The target was an ACB domain-containing protein from Flavobacteriaceae.

Target sequence: MTDLDKRFNKAFEIASAMTDVLPPDIMLRFYAFYTIGKSETNIHIPSGESPVRNGFKLNALFQYNHLSTDEAKEKYIEIVEKYTNQKID

Starting binder sequence: NSPKRKLVEEIIEIVKDKDPKEEEKKRELLREVVKNPKLVDIMIDVVIERFAKKNGIPEEDAKIASKYAKQYAKTKSDDELVDYLYNMIQRFL

Predicted starting complex, target first:
């Protein structure tokens, strides 16, 4: 497991503990960067959310489709650090 | 519309192949697609429909995503749109 992967996993742990309400465009970045960085074979949309919200999530994912897996991991770490005021070493 | 859809589906199958030696040929095909807004709309519909079926995403959600993707596509230059379509097919199909 690379240092980048360890930091990415730590960032997800920190983000999962967040209670703050963030602007929708920031939340979509969290979703897109994590989803690309995790690089799973199947992309999953949580059941129970509205079709409109899921449409926005899918569109955000497609708009960031130029990012490599490692670039998405780096951007995810950066945005988690920014919005939680933590440093992830 | 059916002949245009069949053409788009054939192009998607060509672009979907992961052979890096053929990347420029694939992008050349997409450059022809983006000259025709109706072919772009059909391609976005087909790509997102296939992505949704592959990932168990409800048809209703996919239709909304297609609407937004078509609106997004209209704001892009031809080169940006080629890159968007290429990466969408390569990464998600």
């Amino acid at each position: 497991m690379t240092d980048l992967d360890k930091r990415f996993n730590k960032a997800f742990e920190i983000a999962s503990a967040m209670t703050d309400v963030l602007p929708p465009d920031i939340m979509l970045r969290f979703y897109a960067f994590y989803t690309i960085g995790k690089s799973e074979t199947n992309i999953h949309i949580p059941s129970g959310e509205s079709p409109v919200r899921n449409g926005f999530k899918l569109n955000a994912l497609f708009q960031y489709n130029h990012l490599s897996t490692d670039e998405a991991k780096e951007k995810y770490i950066e945005i988690v650090e920014k919005y939680t005021n933590q440093k992830i070493d | 519309n059916s002949p245009k859809r069949k053409l788009v589906e054939e192009i998607i199958e060509i672009v979907k192949d992961k052979d890096p030696k053929e990347e420029e040929k694939k992008r050349e095909l997409l450059r022809e697609v983006v000259k025709n807004p109706k072919l772009v709309d059909i391609m976005i519909d087909v790509v997102i429909e296939r992505f949704a079926k592959k990932n168990g995403i409800p048809e209703e959600d996919a239709k909304i995503a297609s609407k937004y993707a078509k609106q997004y596509a209209k704001t892009k230059s031809d080169d940006e749109l080629v890159d968007y379509l290429y990466n969408m097919i390569q990464r998600f199909l």

All structures were computed, and the effect of each mutation was inferred from those predictions rather than measured.

## Trial 1: Y68N

Compared with the starting design, Y68N was computed to be positive for binding. Binder Tyr68, in helix 4, had rested against target Gly55, Phe56 and Asn59. The smaller Asn68 formed a hydrogen bond to target Asn59, as did the backbone of binder Ala65, suggesting that a short polar side chain suited this site. The variant became the incumbent.

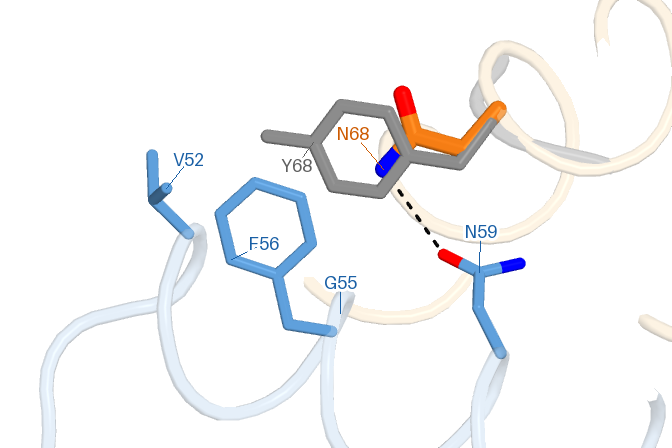
Y68N near target Val52, Gly55, Phe56 and Asn59, with the old side chain gray, the new one orange and target residues blue. Here and below, any dashes link polar atoms that lie close in one sampled model; a bond that most other predictions lack is treated as absent in the text.

## Trial 2: N68Q and Y84M

Adding N68Q and Y84M was predicted to cause a large loss of binding. Gln68 lost the hydrogen bond to target Asn59. In helix 5, Met84 kept contact with target Phe62 but lacked the backbone hydrogen bond that Tyr84 had made to target Asn65. The pose shifted, and the two mutations' effects could not be separated.

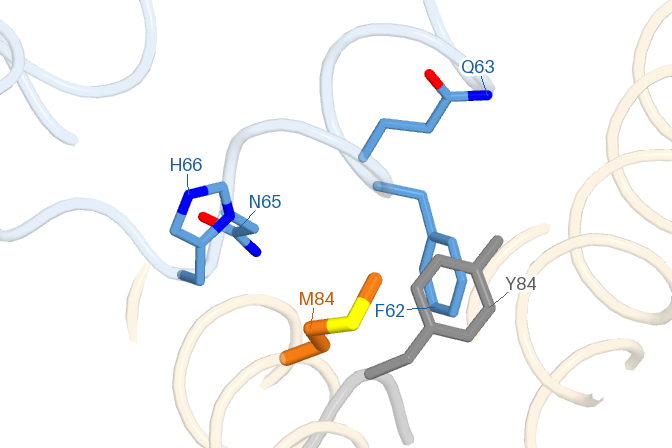
Y84M near target Phe62, Gln63, Asn65 and His66.

## Trial 3: F51H

With F51H, modelled association was strongly disfavored relative to the incumbent. Binder Phe51, in helix 3, had packed against target Ile43, Leu58 and Phe62, which His51 only grazed. Binder Asn55 also lost its hold on target Ile43. The smaller, more polar ring probably matched this hydrophobic patch poorly.

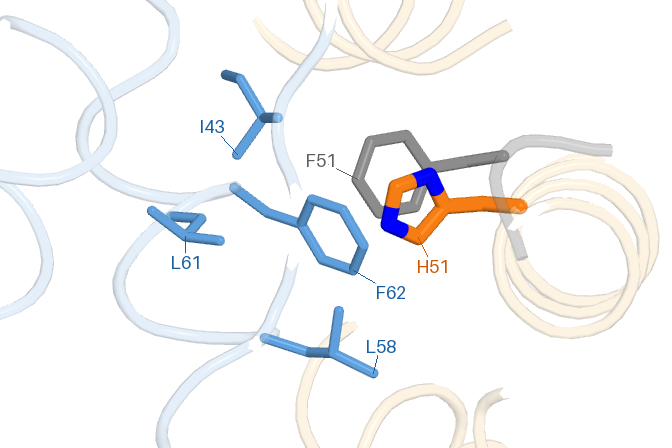
F51H near target Ile43, Leu58, Leu61 and Phe62.

## Trial 4: A69T and Y72R

The model indicated that A69T and Y72R, both in helix 4, together strengthened the interface. Thr69, like the alanine before it, made little contact, and Arg72 replaced tyrosine against target Gln63. Elsewhere, binder Phe51 reached target Leu61, while binder Glu60 and Asp61 left target Pro51. Neither mutation could be credited alone, and both entered the incumbent.

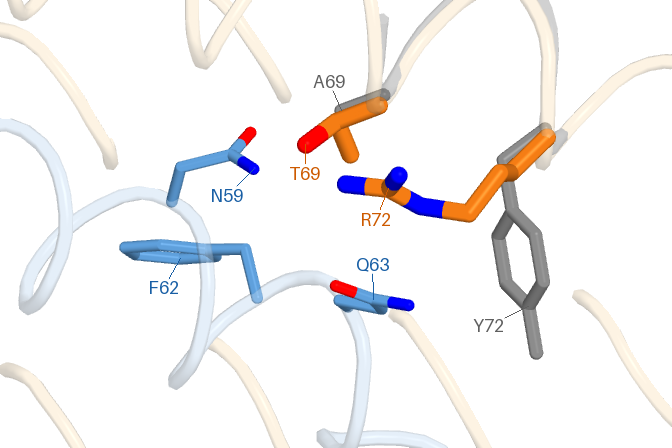
A69T and Y72R near target Asn59, Phe62 and Gln63, with the old binder laid onto the new pose.

## Trial 5: N68Q

For N68Q alone, predicted affinity fell far below that of the incumbent. Asn68 had hydrogen-bonded to target Asn59, whereas the variant yielded no reliable pose from which to read contacts. Glutamine carries the same amide on a longer chain, so reach probably mattered as well as polarity.

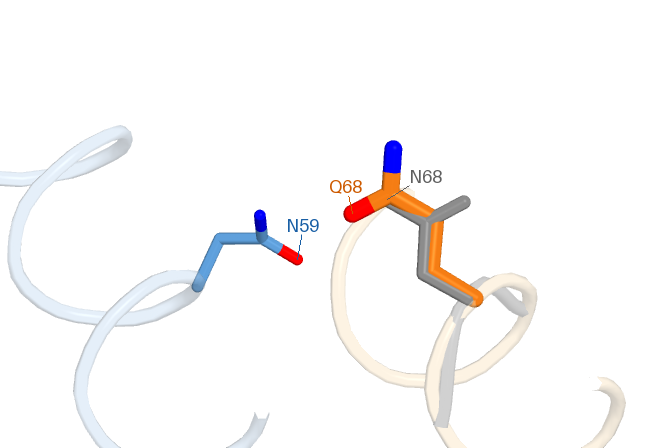
N68Q near target Asn59, with the variant laid onto the earlier design's pose.

## Trial 6: D61A

D61A was computed to improve binding over the incumbent. In helix 4, binder Asp61 had formed a salt bridge with target Arg53 and lain against target Gly55; Ala61 scarcely met the target. New contacts joined binder Lys18, Val47 and Arg91 to target Thr41, Phe62 and Asn42, respectively. Trimming the side chain may have let the binder settle better elsewhere, outweighing the lost salt bridge. The mutation was carried forward.

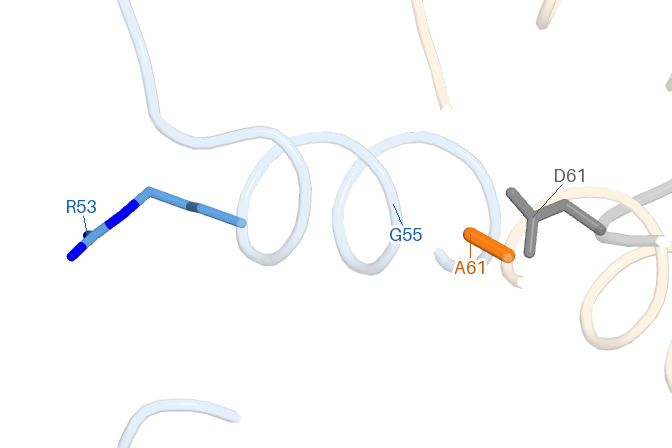
D61A near target Arg53 and Gly55.

## Trial 7: K76Y

Introducing K76Y was predicted to leave binding essentially unchanged. Both lysine and tyrosine at this binder loop position only brushed target His66, consistent with a peripheral site. The incumbent was retained.

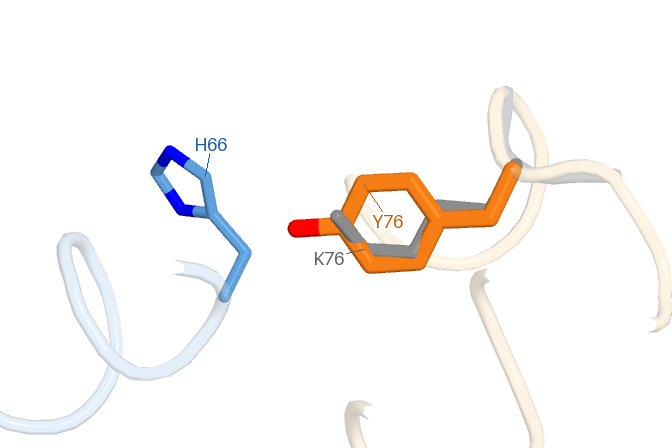
K76Y near target His66.

## Trial 8: R72K

For the binder carrying R72K, modelled association was on par with the incumbent. Lys72 made less contact with target Gln63 than Arg72 had, so close packing there appeared dispensable, at least with a flexible, positively charged side chain. Arg72 was kept.

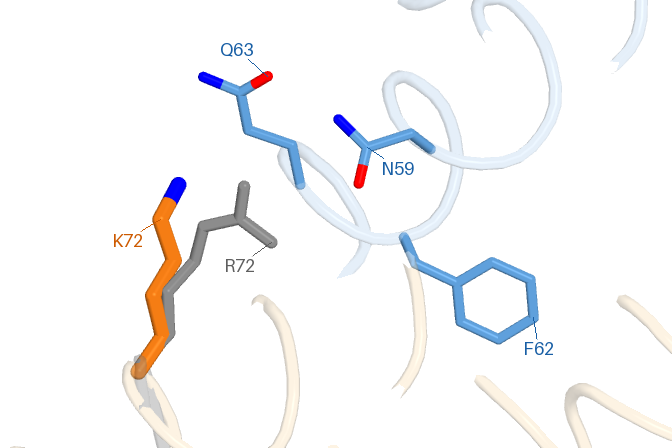
R72K near target Asn59, Phe62 and Gln63.

## Trial 9: R72Y

In the model, R72Y greatly weakened the interface. The restored tyrosine still lay against target Gln63, but the pose shifted toward contacts with target Pro51, and binder Lys18, Val47 and Phe51 lost target Thr41, Phe62 and Ile45, respectively. Since lysine had been tolerated, charge or flexibility at position 72 may have supported the incumbent's pose.

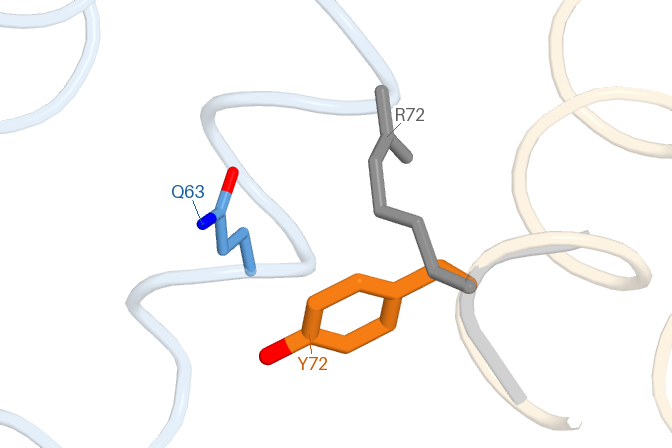
R72Y near target Gln63, with the old binder laid onto the new pose.

## Trial 10: Y84Q

The Y84Q variant had much lower predicted affinity than the incumbent. Binder Tyr84 had packed against target Asn65 and His66 and hydrogen-bonded to the backbone of target Phe62. Gln84 kept only a hydrogen bond from its own backbone to target Asn65, and binder Asn87 lost its bond to that residue. Glutamine apparently supplied neither the ring's surface nor the hydroxyl's reach.

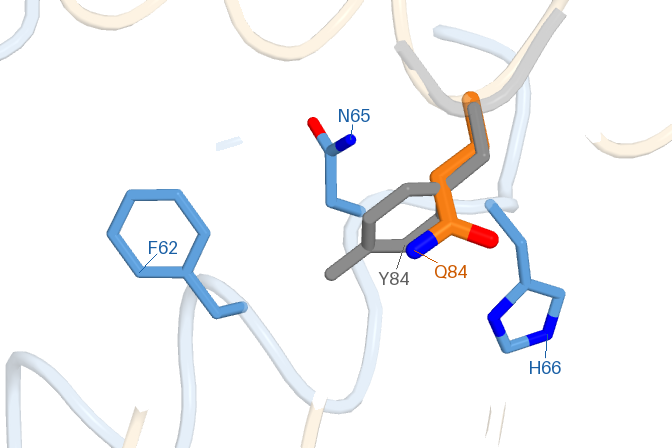
Y84Q near target Phe62, Asn65 and His66.

## Trial 11: N55F and P58I

Against the incumbent, N55F with P58I was computed to be negative for binding. Phe55, in helix 3, still packed against target His44 and Ile45 but could not reproduce the hydrogen bond from Asn55 to the Ile45 backbone. In the following binder loop, Ile58 largely lost the contact Pro58 had made with target Pro51. Either change could have been responsible.

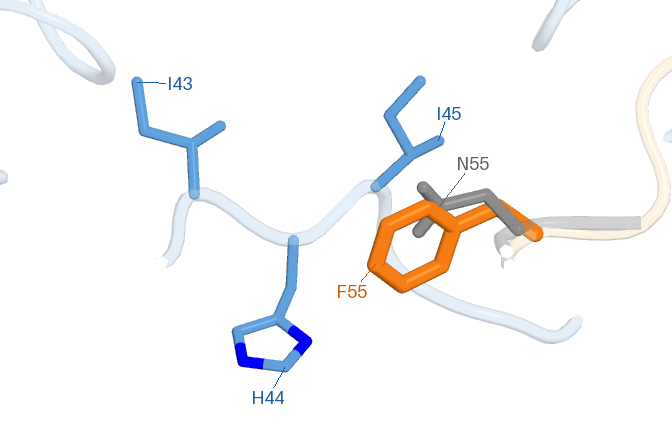
N55F near target Ile43, His44 and Ile45.

## Trial 12: Y84R

A large loss of binding was predicted for Y84R. Arg84 retained contact with target His66 and the backbone hydrogen bond to target Asn65, but lost the packing against Asn65 and the bond to the target Phe62 backbone. Length and hydrogen-bond donors thus seemed insufficient to replace tyrosine.

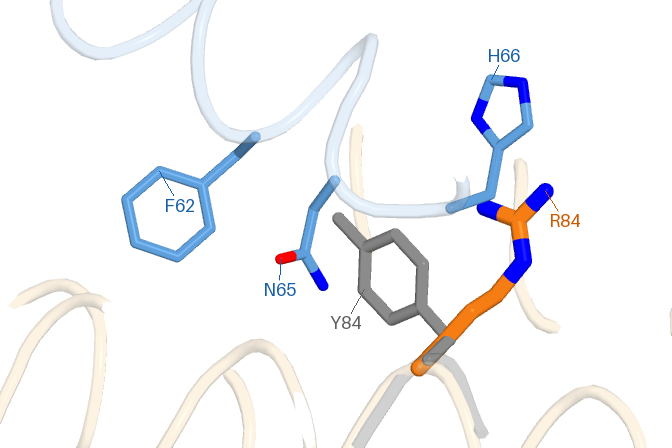
Y84R near target Phe62, Asn65 and His66.

## Trial 13: Y84R and M88L

With Y84R and M88L combined, modelled association was strongly disfavored. Arg84 showed the same deficits as before, while Leu88, also in helix 5, preserved the methionine's contact with target Phe62. Binder Val47 and Phe51 lost target Phe62 and Leu61, respectively. Because Y84R alone had been so costly, the effect of M88L remained unclear.

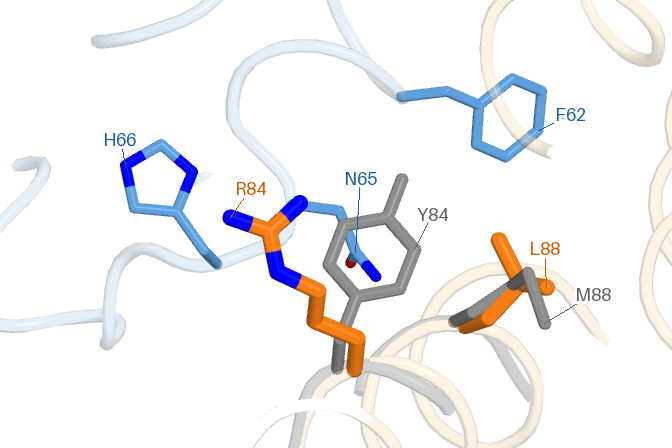
Y84R and M88L near target Phe62, Asn65 and His66.

## Trial 14: I48E

The model showed I48E greatly weakening the interface. Glu48, in helix 3, still lay against target Phe62 as isoleucine had, but neighboring binder Val47 lost that contact. Placing a carboxylate against a hydrophobic ring probably carried a desolvation cost.

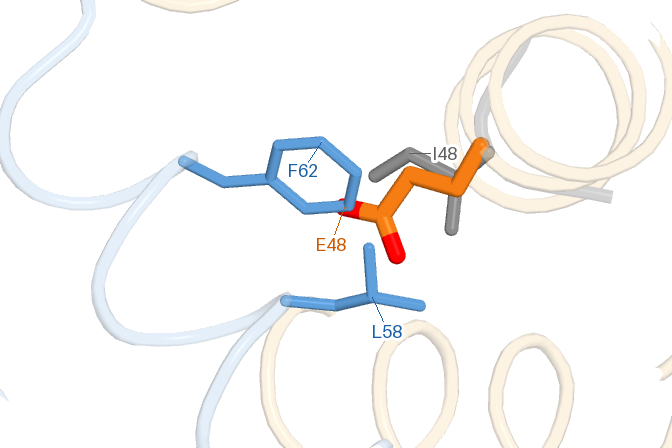
I48E near target Leu58 and Phe62.

## Trial 15: F51H and F92Y

For F51H with F92Y, predicted affinity decreased relative to the incumbent. Binder Phe51 had spanned target Ile43, Ile45, Leu58, Leu61 and Phe62, but His51 held only Phe62. Tyr92, in helix 5, kept the phenylalanine's contacts with target Ile43, Leu61 and Phe62 but lost Asn65. The penalty was milder than for F51H in trial 3, but the incumbents differed, so this did not establish a rescue by F92Y.

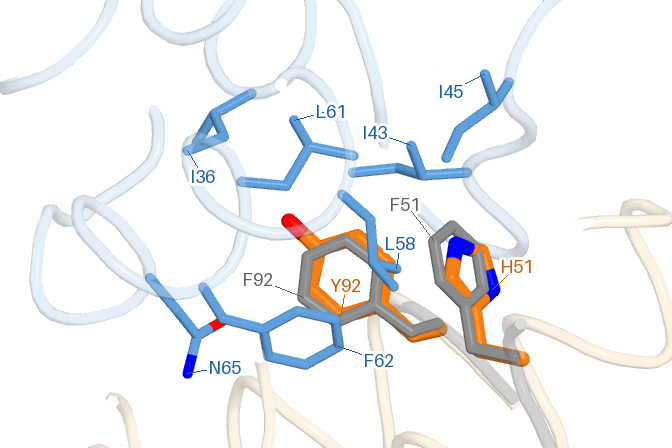
F51H and F92Y near target Ile36, Ile43, Ile45, Leu58, Leu61, Phe62 and Asn65.

## Trial 16: I48V

I48V was computed to be roughly neutral for binding. Val48 packed against target Phe62 just as Ile48 had. Taken with I48E, this suggested that hydrophobicity mattered more here than exact size. The incumbent kept Ile48.

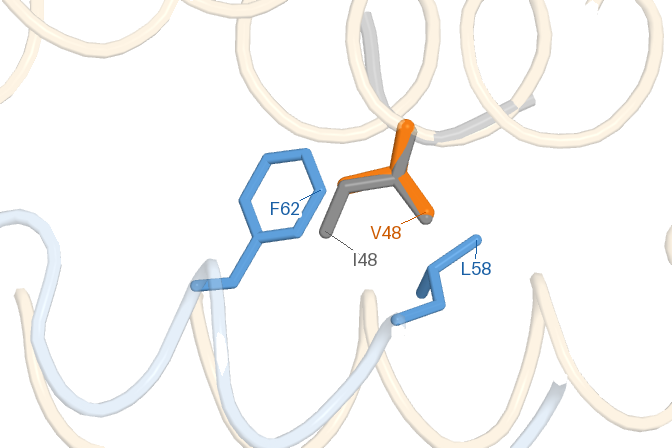
I48V near target Leu58 and Phe62.

## Trial 17: A52D and Y84F

Introducing A52D and Y84F was predicted to bring a large loss of binding, and no reliable pose emerged. A52D put a charge in helix 3 where alanine had lightly touched target Leu58. Y84F removed the hydroxyl that presumably bonded to the target Phe62 backbone. Both were plausible causes, and neither was tested alone.

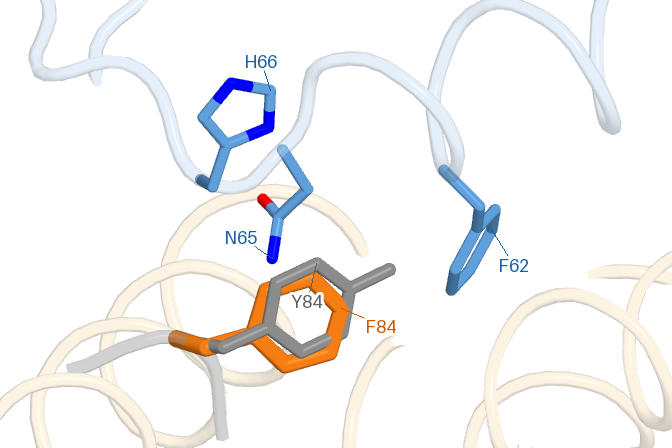
Y84F near target Phe62, Asn65 and His66.

## Trial 18: I57D

For the binder carrying I57D, modelled association was far less favorable than for the incumbent. Ile57, in the loop between helices 3 and 4, had packed against target Asn54 and Leu58, which Asp57 hardly reached. Binder Lys18, Val47 and Phe51 also lost contacts. A short, charged side chain was probably a poor cover for target Leu58.

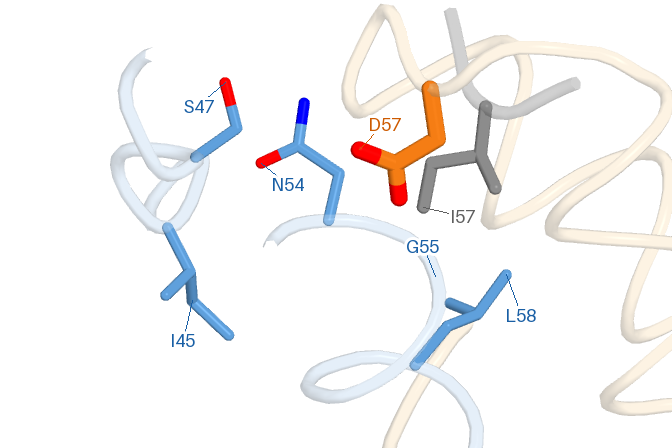
I57D near target Ile45, Ser47, Asn54, Gly55 and Leu58.

## Trial 19: N68I

According to the model, N68I greatly weakened the interface. Ile68 packed against target Phe56 and Asn59 but could not form the asparagine's hydrogen bond. The pose shifted, with much the same contacts lost as for R72Y. Together with the tyrosine and glutamine results, this pointed to a preference for a short hydrogen-bonding side chain.

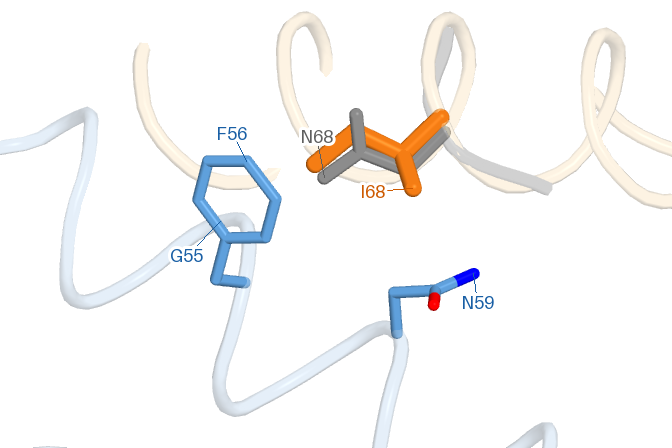
N68I near target Gly55, Phe56 and Asn59, with the old binder laid onto the new pose.

## Final design

The best design was the incumbent from trial 6, carrying D61A, Y68N, A69T and Y72R, all in helix 4. It was predicted to bind far better than the starting design, with a confidently modelled interface.

Final binder sequence: NSPKRKLVEEIIEIVKDKDPKEEEKKRELLREVVKNPKLVDIMIDVVIERFAKKNGIPEEAAKIASKNTKQRAKTKSDDELVDYLYNMIQRFL

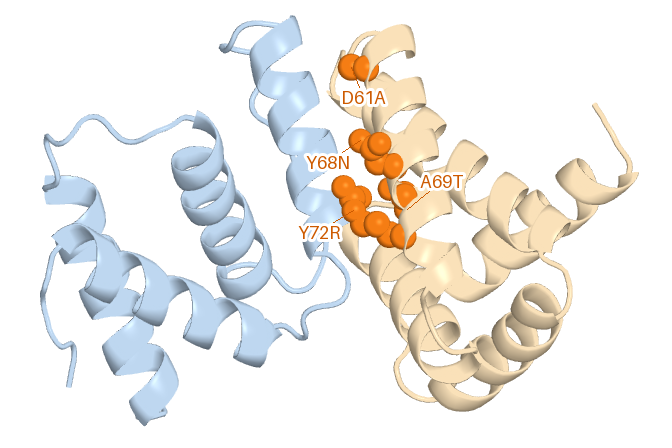
The final complex, with the target pale blue, the binder pale orange and side chains that differ from the start as orange spheres.

## What the predictions favored

The predictions favored hydrophobic coverage of target Ile43, Ile45, Leu58, Leu61 and Phe62. Binder Phe51 spanned this patch, supported by Val47, Ile48, Ile57, Met88 and Phe92. Phenylalanine was preferred to histidine at position 51, isoleucine or valine to glutamate at 48, and isoleucine to aspartate at 57.

Around the patch, the predictions favored polar groups of the right reach: binder Asn68 for target Asn59, and binder Tyr84 for the target Phe62 backbone, with its ring against target Asn65 and His66. Binder Asn55, Asn87 and Arg91 added hydrogen bonds to the target's loop backbones, although none was mutated alone. Arginine or lysine suited binder position 72, beside target Gln63. Alanine was preferred to aspartate at 61 despite the lost salt bridge, and position 76 accepted lysine or tyrosine.

The predictions argued against polar or charged substitutions facing the hydrophobic patch, larger side chains at binder position 68, tyrosine at 72, and replacement of Tyr84.